User: The target is a cytoplasmic protein from Candidatus Melainabacteria bacterium, possibly just one domain of it.

Target sequence: MFFLRMMDGDIKTDTAMDHLPAECSKCKRPLCLRQKVMNLTVGNVDELFCLECLGQESDRKAVEVLLTLKGYALSRECFSKEWRRYTTVDDCPDRLGCCPEQCFSQP

Starting minibinder: PDEYEEILEELLRRLQREPGVPPDFIDFLRSLYKGAFKRAKRKGYTAEQIREIARNKLPTFHRYFPNN

Reply: All structures and effects here are computed, not measured, with each effect drawn from comparing predicted interfaces.

User: What does K43A+Y45F do?

Reply: The predicted effect is neutral, so the starting design remains the running best. The pose shifts, but neither binder position, in helix 2 or the following loop, holds a steady target contact before or after.

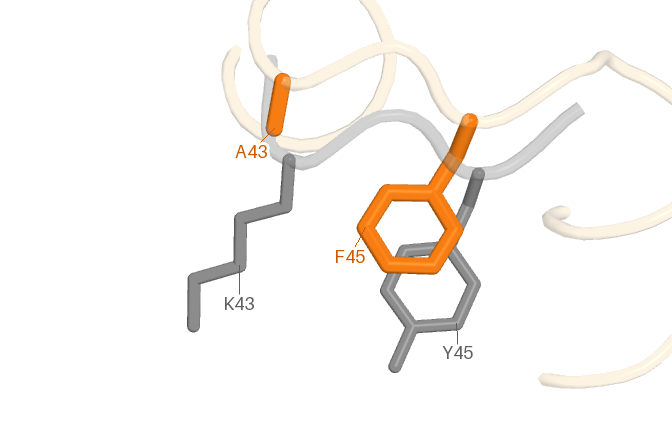
Y45F and K43A, with old side chains gray and new ones orange; target residues, blue in close-ups, are too distant to appear. Throughout, dashed lines are the polar contacts of just the one model drawn; the description keeps to bonds found in a majority of the models.

User: And D24Y+N67G?

Reply: The prediction is essentially unchanged, and neither edit is kept. In binder helix 2, Asp24 only grazes target Thr68, whereas tyrosine packs against Thr68 and Tyr72 and hydrogen-bonds to the latter's backbone. Position 67 stays unengaged. Binder Lys57 and Tyr64 lose their contacts as the pose shifts, perhaps cancelling the gain.

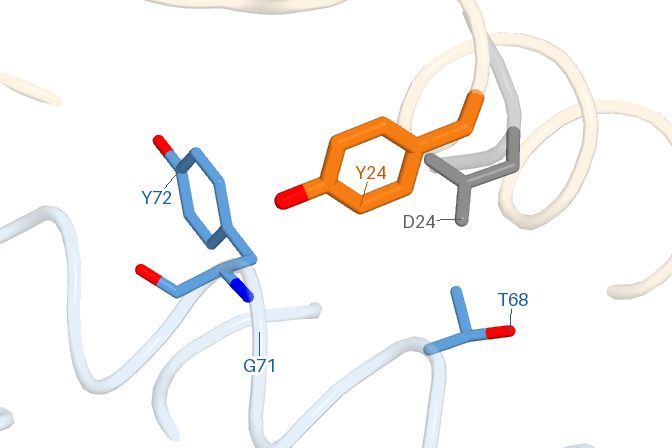
D24Y with target Thr68, Gly71 and Tyr72.

User: What about L29F+K57L+Y64N?

Reply: This has no clear predicted effect, so the starting design stays. Binder Phe29 rests on target Val42 as leucine does. In helix 3, the edits remove a hydrogen bond to the target's Gly43 backbone and packing on Ala16 and Val45, which seem dispensable at this stage.

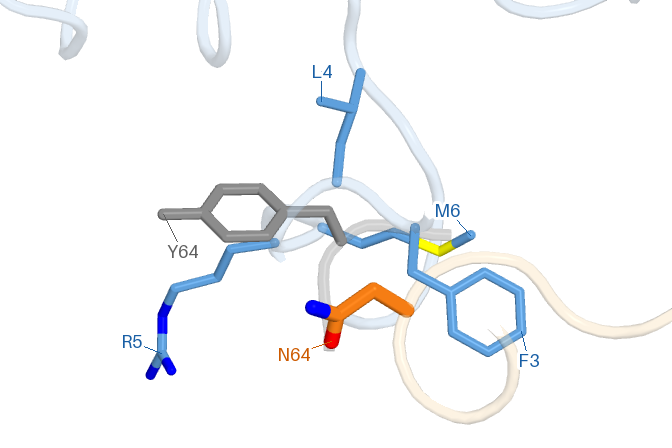
Y64N, with the old binder overlaid on the new pose, near target Phe3, Leu4, Arg5 and Met6.

User: How does P19W+F25M+A36R+T60V fare?

Reply: The predicted effect is positive, and this variant becomes the running best. Where binder Ala36 in helix 2 has no steady contact, the long, charged Arg36 reaches target Glu57 for a salt bridge and hydrogen-bonds to Asn44. Binder Trp19, in helix 1, bonds through its backbone to target Arg76. Met25 keeps phenylalanine's packing on target Thr41, Leu69 and Tyr72, while position 60 leaves target Val45 and grazes Gly43. The new polar links plausibly help, but no edit is isolated.

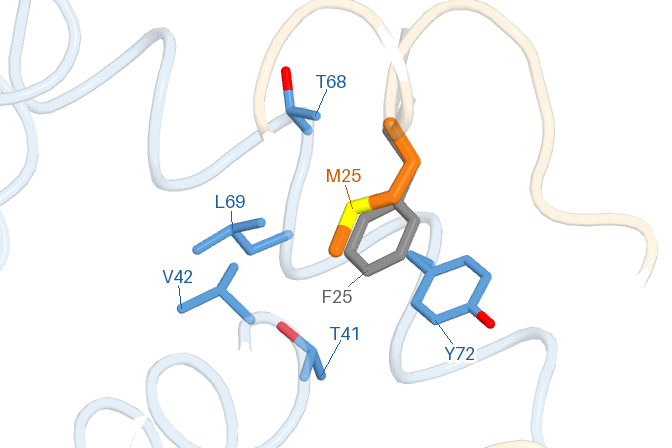
F25M with target Thr41, Val42, Thr68, Leu69 and Tyr72.

User: What happens with Y33M+F61K?

Reply: Here the predicted effect is negative, and the running best stands. Binder Tyr33 hydrogen-bonds to the backbone of target Val42, while methionine lacks the hydroxyl and makes no steady contact. In helix 3, Lys61 touches target Met6, where Phe61 currently has no steady partner. The lost hydrogen bond is a possible cause.

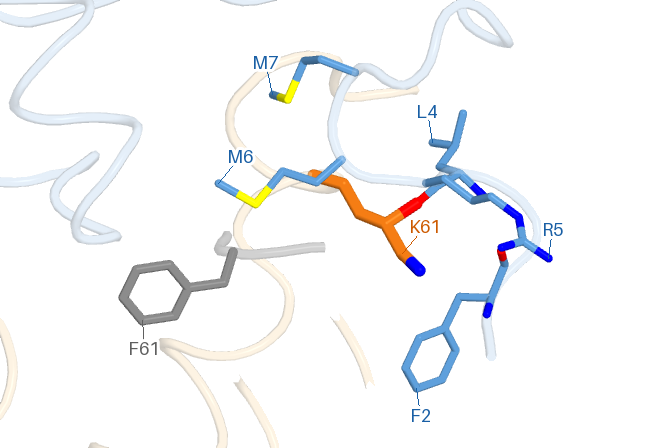
F61K, with the old binder overlaid on the new pose, near target Phe2, Leu4, Arg5, Met6 and Met7.

User: And S31Y+L32S?

Reply: The predicted effect is strongly negative, so both are dropped. In binder helix 2, Ser31 sits against target Ser58 and hydrogen-bonds to Arg60, while Leu32 packs on Val42 and Glu57. The variant cannot be placed reliably on the target. Tyrosine may crowd a tight spot, and serine may leave hydrophobic Val42 poorly covered.

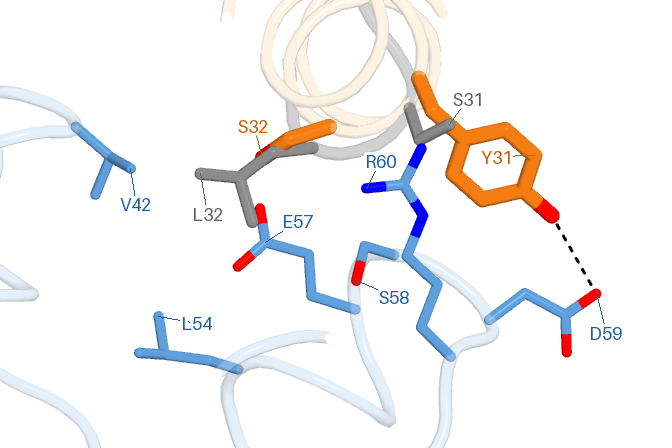
S31Y and L32S with target Val42, Leu54, Glu57, Ser58, Asp59 and Arg60.

User: What does M25Q+F65D do?

Reply: Its predicted effect is positive, making it the running best. Binder Gln25, in helix 2, gives up methionine's packing on target Leu69 but keeps Tyr72 and hydrogen-bonds to the Thr41 backbone. In the binder's tail, Asp65 forms a salt bridge with target Arg76, which phenylalanine merely leans on. Both edits give a polar target group a matching partner, so either could account for the gain.

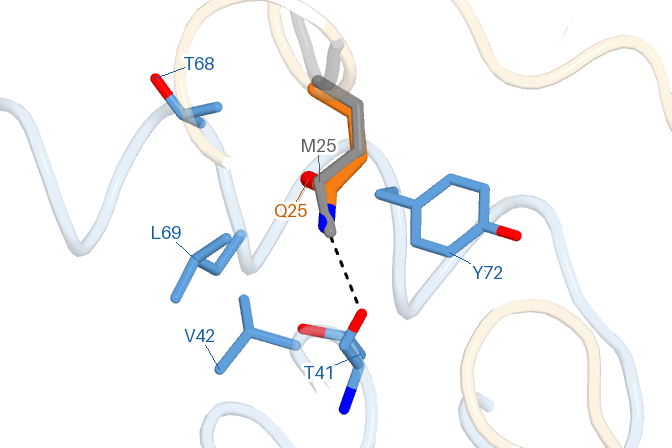
M25Q with target Thr41, Val42, Thr68, Leu69 and Tyr72.

User: What about V60I+R63Y?

Reply: A large negative effect is predicted, and neither is kept. In binder helix 3, Val60 packs on target Gly43, but isoleucine only brushes Thr41. Position 63 stays marginal, moving from target Cys78 and Phe79 to Arg76. The shifted pose loses binder Gln25's hydrogen bond and Pro22's packing on target Tyr72, so the added bulk may unseat the binder.

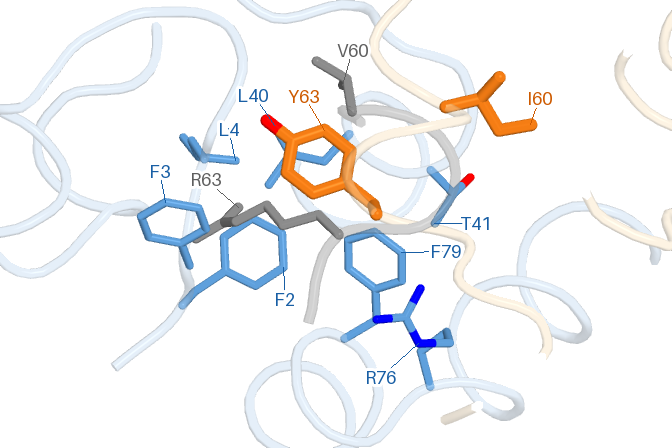
R63Y and V60I with target Phe2, Phe3, Leu4, Leu40, Thr41, Arg76 and Phe79.

User: And Q25M+P66K?

Reply: The predicted effect is negative, so the running best holds. Binder Met25 regains packing on target Leu69 but loses the bond to Thr41's backbone, and binder Lys57 loses its bond to target Gly43. Position 66 has no steady contact either way, which suggests glutamine matters, although removing proline could also loosen the tail.

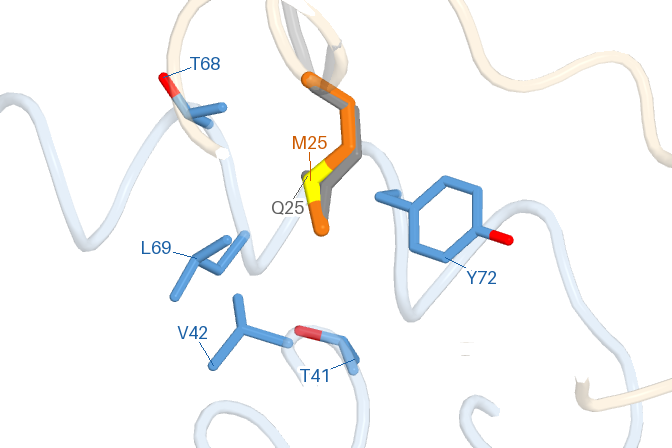
Q25M with target Thr41, Val42, Thr68, Leu69 and Tyr72.

User: How does D27P+F28M+P59I come out?

Reply: The predicted effect is sharply negative, and the variant is discarded. Binder Phe28 normally fills a patch formed by target Val42, Ser58, Arg60, Val65, Thr68 and Leu69. Binder Asp27's backbone bonds to target Arg60, and Pro59 touches target Phe3. No dependable pose emerges after the edits. Proline may distort helix 2, and methionine may fill the patch less well than a ring.

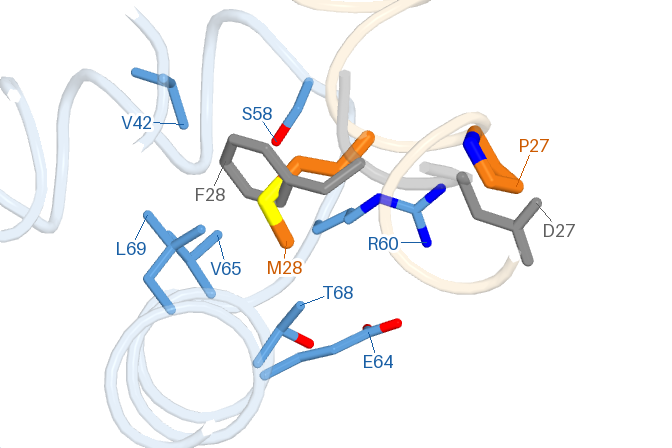
F28M and D27P with target Val42, Ser58, Arg60, Glu64, Val65, Thr68 and Leu69.

User: What about L32F+K57R?

Reply: The predicted effect is negative, leaving the running best in place. Unlike leucine, binder Phe32 reaches target Asn44, Leu54 and Ser58, but it leaves Val42, and binder Arg36 loses its salt bridge with target Glu57. Binder Arg57 only skims target Gly43, without lysine's hydrogen bond. The ring may gain its contacts at a neighbor's expense.

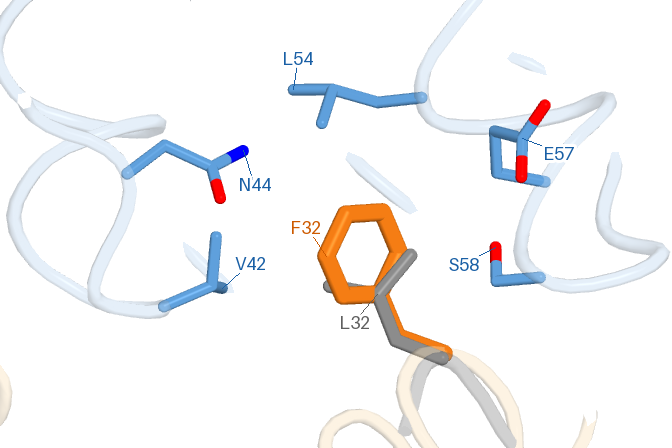
L32F with target Val42, Asn44, Leu54, Glu57 and Ser58.

User: And D27E+Y33F+R36P+F61I?

Reply: These have a strongly negative predicted effect and are not kept. The variant has no trustworthy pose. The edits remove the binder's Tyr33 hydroxyl, Arg36's links to target Asn44 and Glu57, and the Phe61 ring, which by now lies on target Val42 and Gly43. Asp27's backbone bond to target Arg60 need not depend on its side chain. Proline may also disrupt helix 2, but the causes cannot be separated.

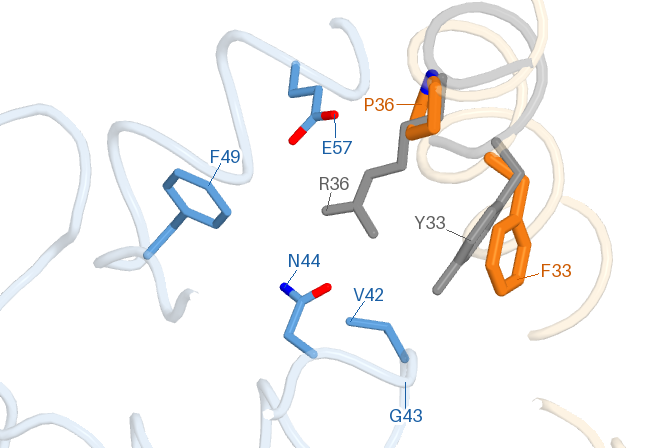
R36P and Y33F, overlaid on the earlier design's pose, with target Val42, Gly43, Asn44, Phe49 and Glu57.

User: What does F28M+L29M+R36F do?

Reply: The predicted effect is heavily negative, so the running best stays. The binder adopts a different pose. Its Met28 loses target Val42, Ser58 and Leu69, and Met29 moves from Val42 to Leu69 and Tyr72. Binder Phe36 rests on target Gly43 and cannot replace arginine's salt bridge. Helix 2 seems to lose the anchors that position it.

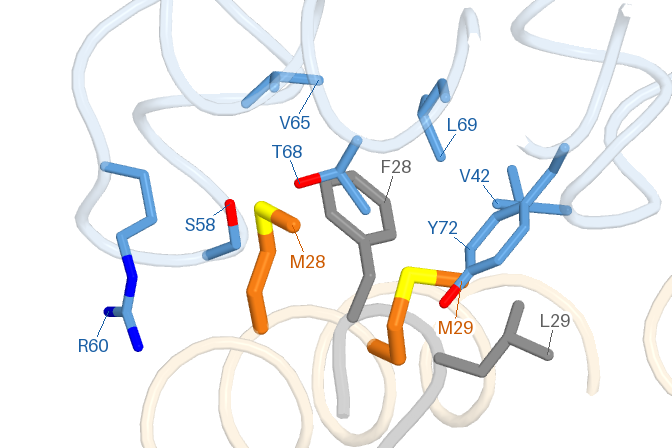
F28M and L29M with target Val42, Ser58, Arg60, Val65, Thr68, Leu69 and Tyr72.

User: And P59E+R63K+N68Q?

Reply: The predicted effect is positive, and this becomes the running best. None of the new side chains, in helix 3 and the tail, steadily touches the target. Pro59's packing on target Phe3 disappears, as does Arg63's light touch on Cys78 and Phe79. In the shifted pose, binder Tyr64 bonds to target His19 and packs on Val45, while binder Asp65 bonds to target Tyr72. The benefit is probably indirect, perhaps from reseating helix 3.

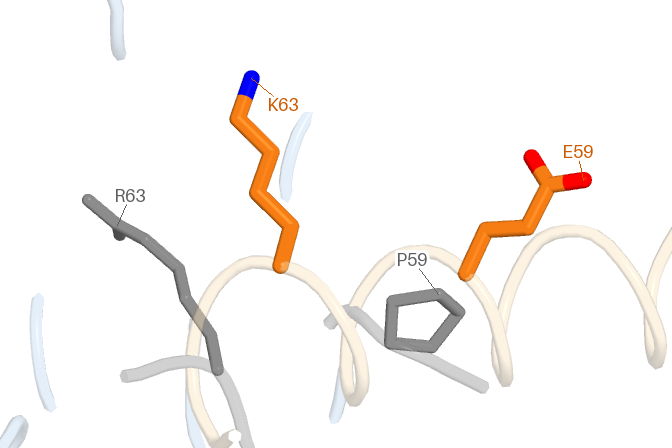
R63K and P59E, with the old binder overlaid on the new pose and no target residue close enough to draw.

User: What about D27F+F28L+K57I+D65G?

Reply: This carries a negative predicted effect and is dropped. Binder position 27 only grazes target Arg60 either way, and Leu28 keeps much of phenylalanine's patch but misses Val42. Binder Ile57 cannot make lysine's bond to target Gly43, and Gly65 gives up the links to target Arg76 and Tyr72. Binder Arg36's salt bridge also goes, so lost polar pairing may contribute.

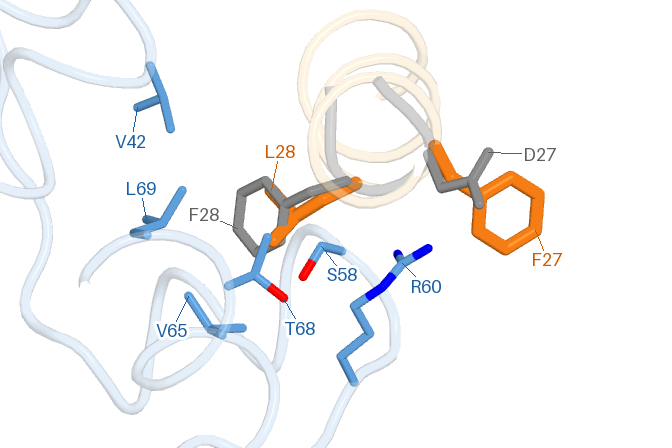
F28L and D27F with target Val42, Ser58, Arg60, Val65, Thr68 and Leu69.

User: How does Q25M+D65A fare?

Reply: The predicted effect is strongly negative, and the running best holds. Binder Met25 trades the bond to target Thr41 for packing. Binder Ala65 barely reaches target Arg76, losing the salt bridge and the Tyr72 bond. Helix 3 sheds contacts too, consistent with Asp65 holding that end in place.

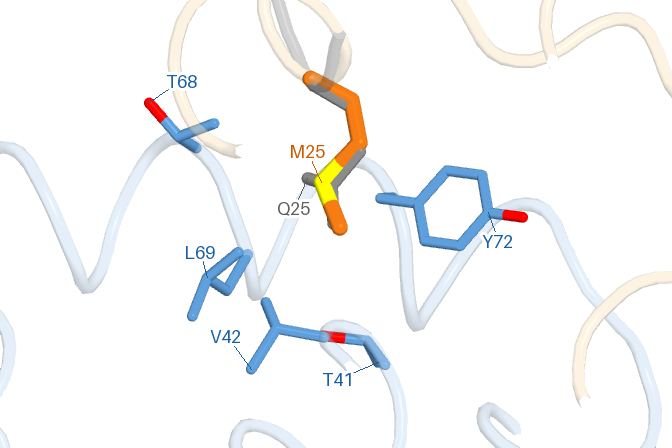
Q25M with target Thr41, Val42, Thr68, Leu69 and Tyr72.

User: And F28W+L32Y+Y64F?

Reply: The variant is set aside, with a large negative predicted effect. Binder Trp28 keeps phenylalanine's partners and adds target Leu54. Binder Tyr32 leaves target Val42 and bonds to Asn44, while binder Arg36 swings from target Asn44 and Glu57 to Glu47 and Phe49. Binder Phe64 lacks the hydroxyl that bonds to target His19. The larger helix 2 side chains may displace better interactions than they create.

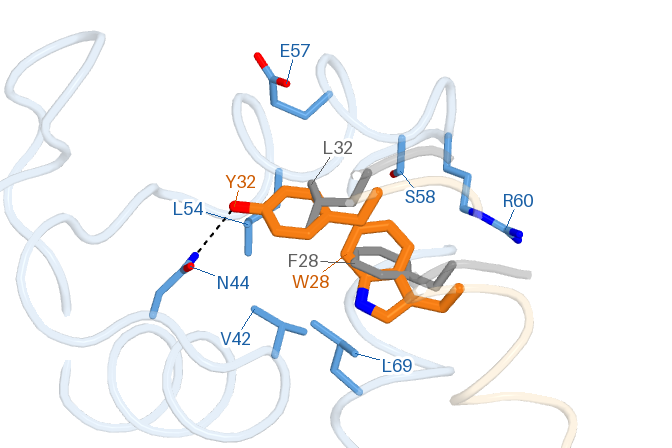
F28W and L32Y with target Val42, Asn44, Leu54, Glu57, Ser58, Arg60 and Leu69.

User: What does Q25M+V60I+F61M do?

Reply: Its predicted effect is strongly negative, so it is not kept. Binder Met25 again lacks the bond to target Thr41. Binder Ile60 matches valine's contacts with target Gly43 and Val45, but Met61 retains only Val42, losing Thr41 and Gly43. Binder Tyr64 and Asp65 also lose their hydrogen bonds, suggesting a poorer fit along helix 3.

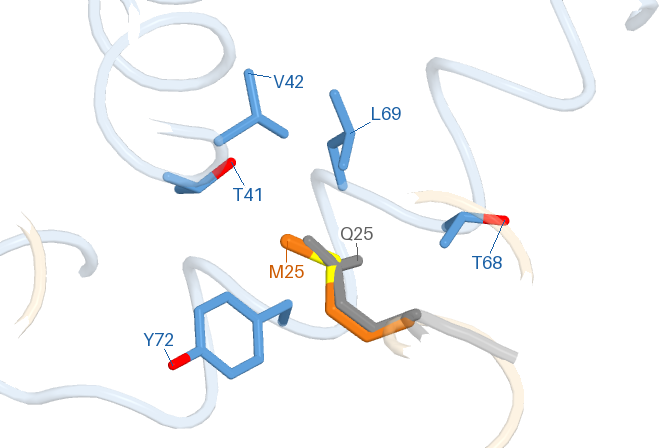
Q25M with target Thr41, Val42, Thr68, Leu69 and Tyr72.

User: Which design is best overall, and what does this target want?

Reply: The best combines P19W+F25M+A36R+T60V, then M25Q+F65D, then P59E+R63K+N68Q. It is predicted to be far better than the start, with a confidently modelled interface.

Final sequence: PDEYEEILEELLRRLQREWGVPPDQIDFLRSLYKGRFKRAKRKGYTAEQIREIARNKLEVFHKYDPNQ

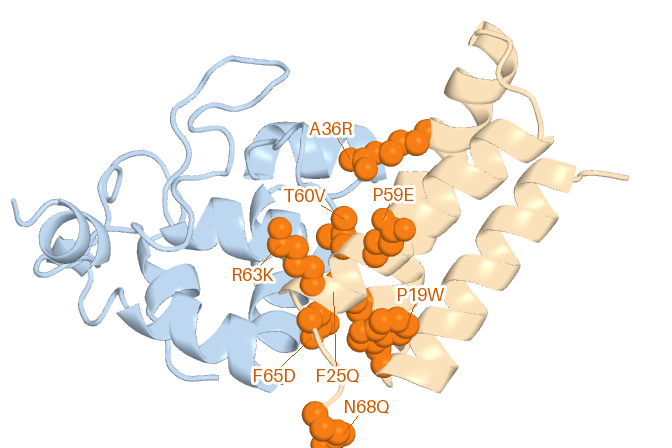
The final complex, with the target pale blue, the binder pale orange and side chains that differ from the start as orange spheres.

The predictions favor a snug hydrophobic center around target Val42, though edits come in groups, so each position's role is inferred. Binder Phe28 fills the patch extending to target Val65 and Leu69, Leu29 and Leu32 cover Val42, and Val60 and Phe61 lie over Gly43.

Around that center, they favor matched polar side chains. Binder Gln25, Tyr33 and Lys57 bond to the target backbone at Thr41, Val42 and Gly43, respectively. Small Ser31 meets target Arg60, and Tyr64's hydroxyl meets target His19. Positive Arg36 and Arg39 pair with target Glu57, and negative Asp65 pairs with target Arg76.

The predictions disfavor variants that resize binder positions 28 or 32, enlarge 31 or 60, replace Phe61, put proline inside helix 2, or strip the polar groups from Gln25, Tyr33, Arg36 or Asp65.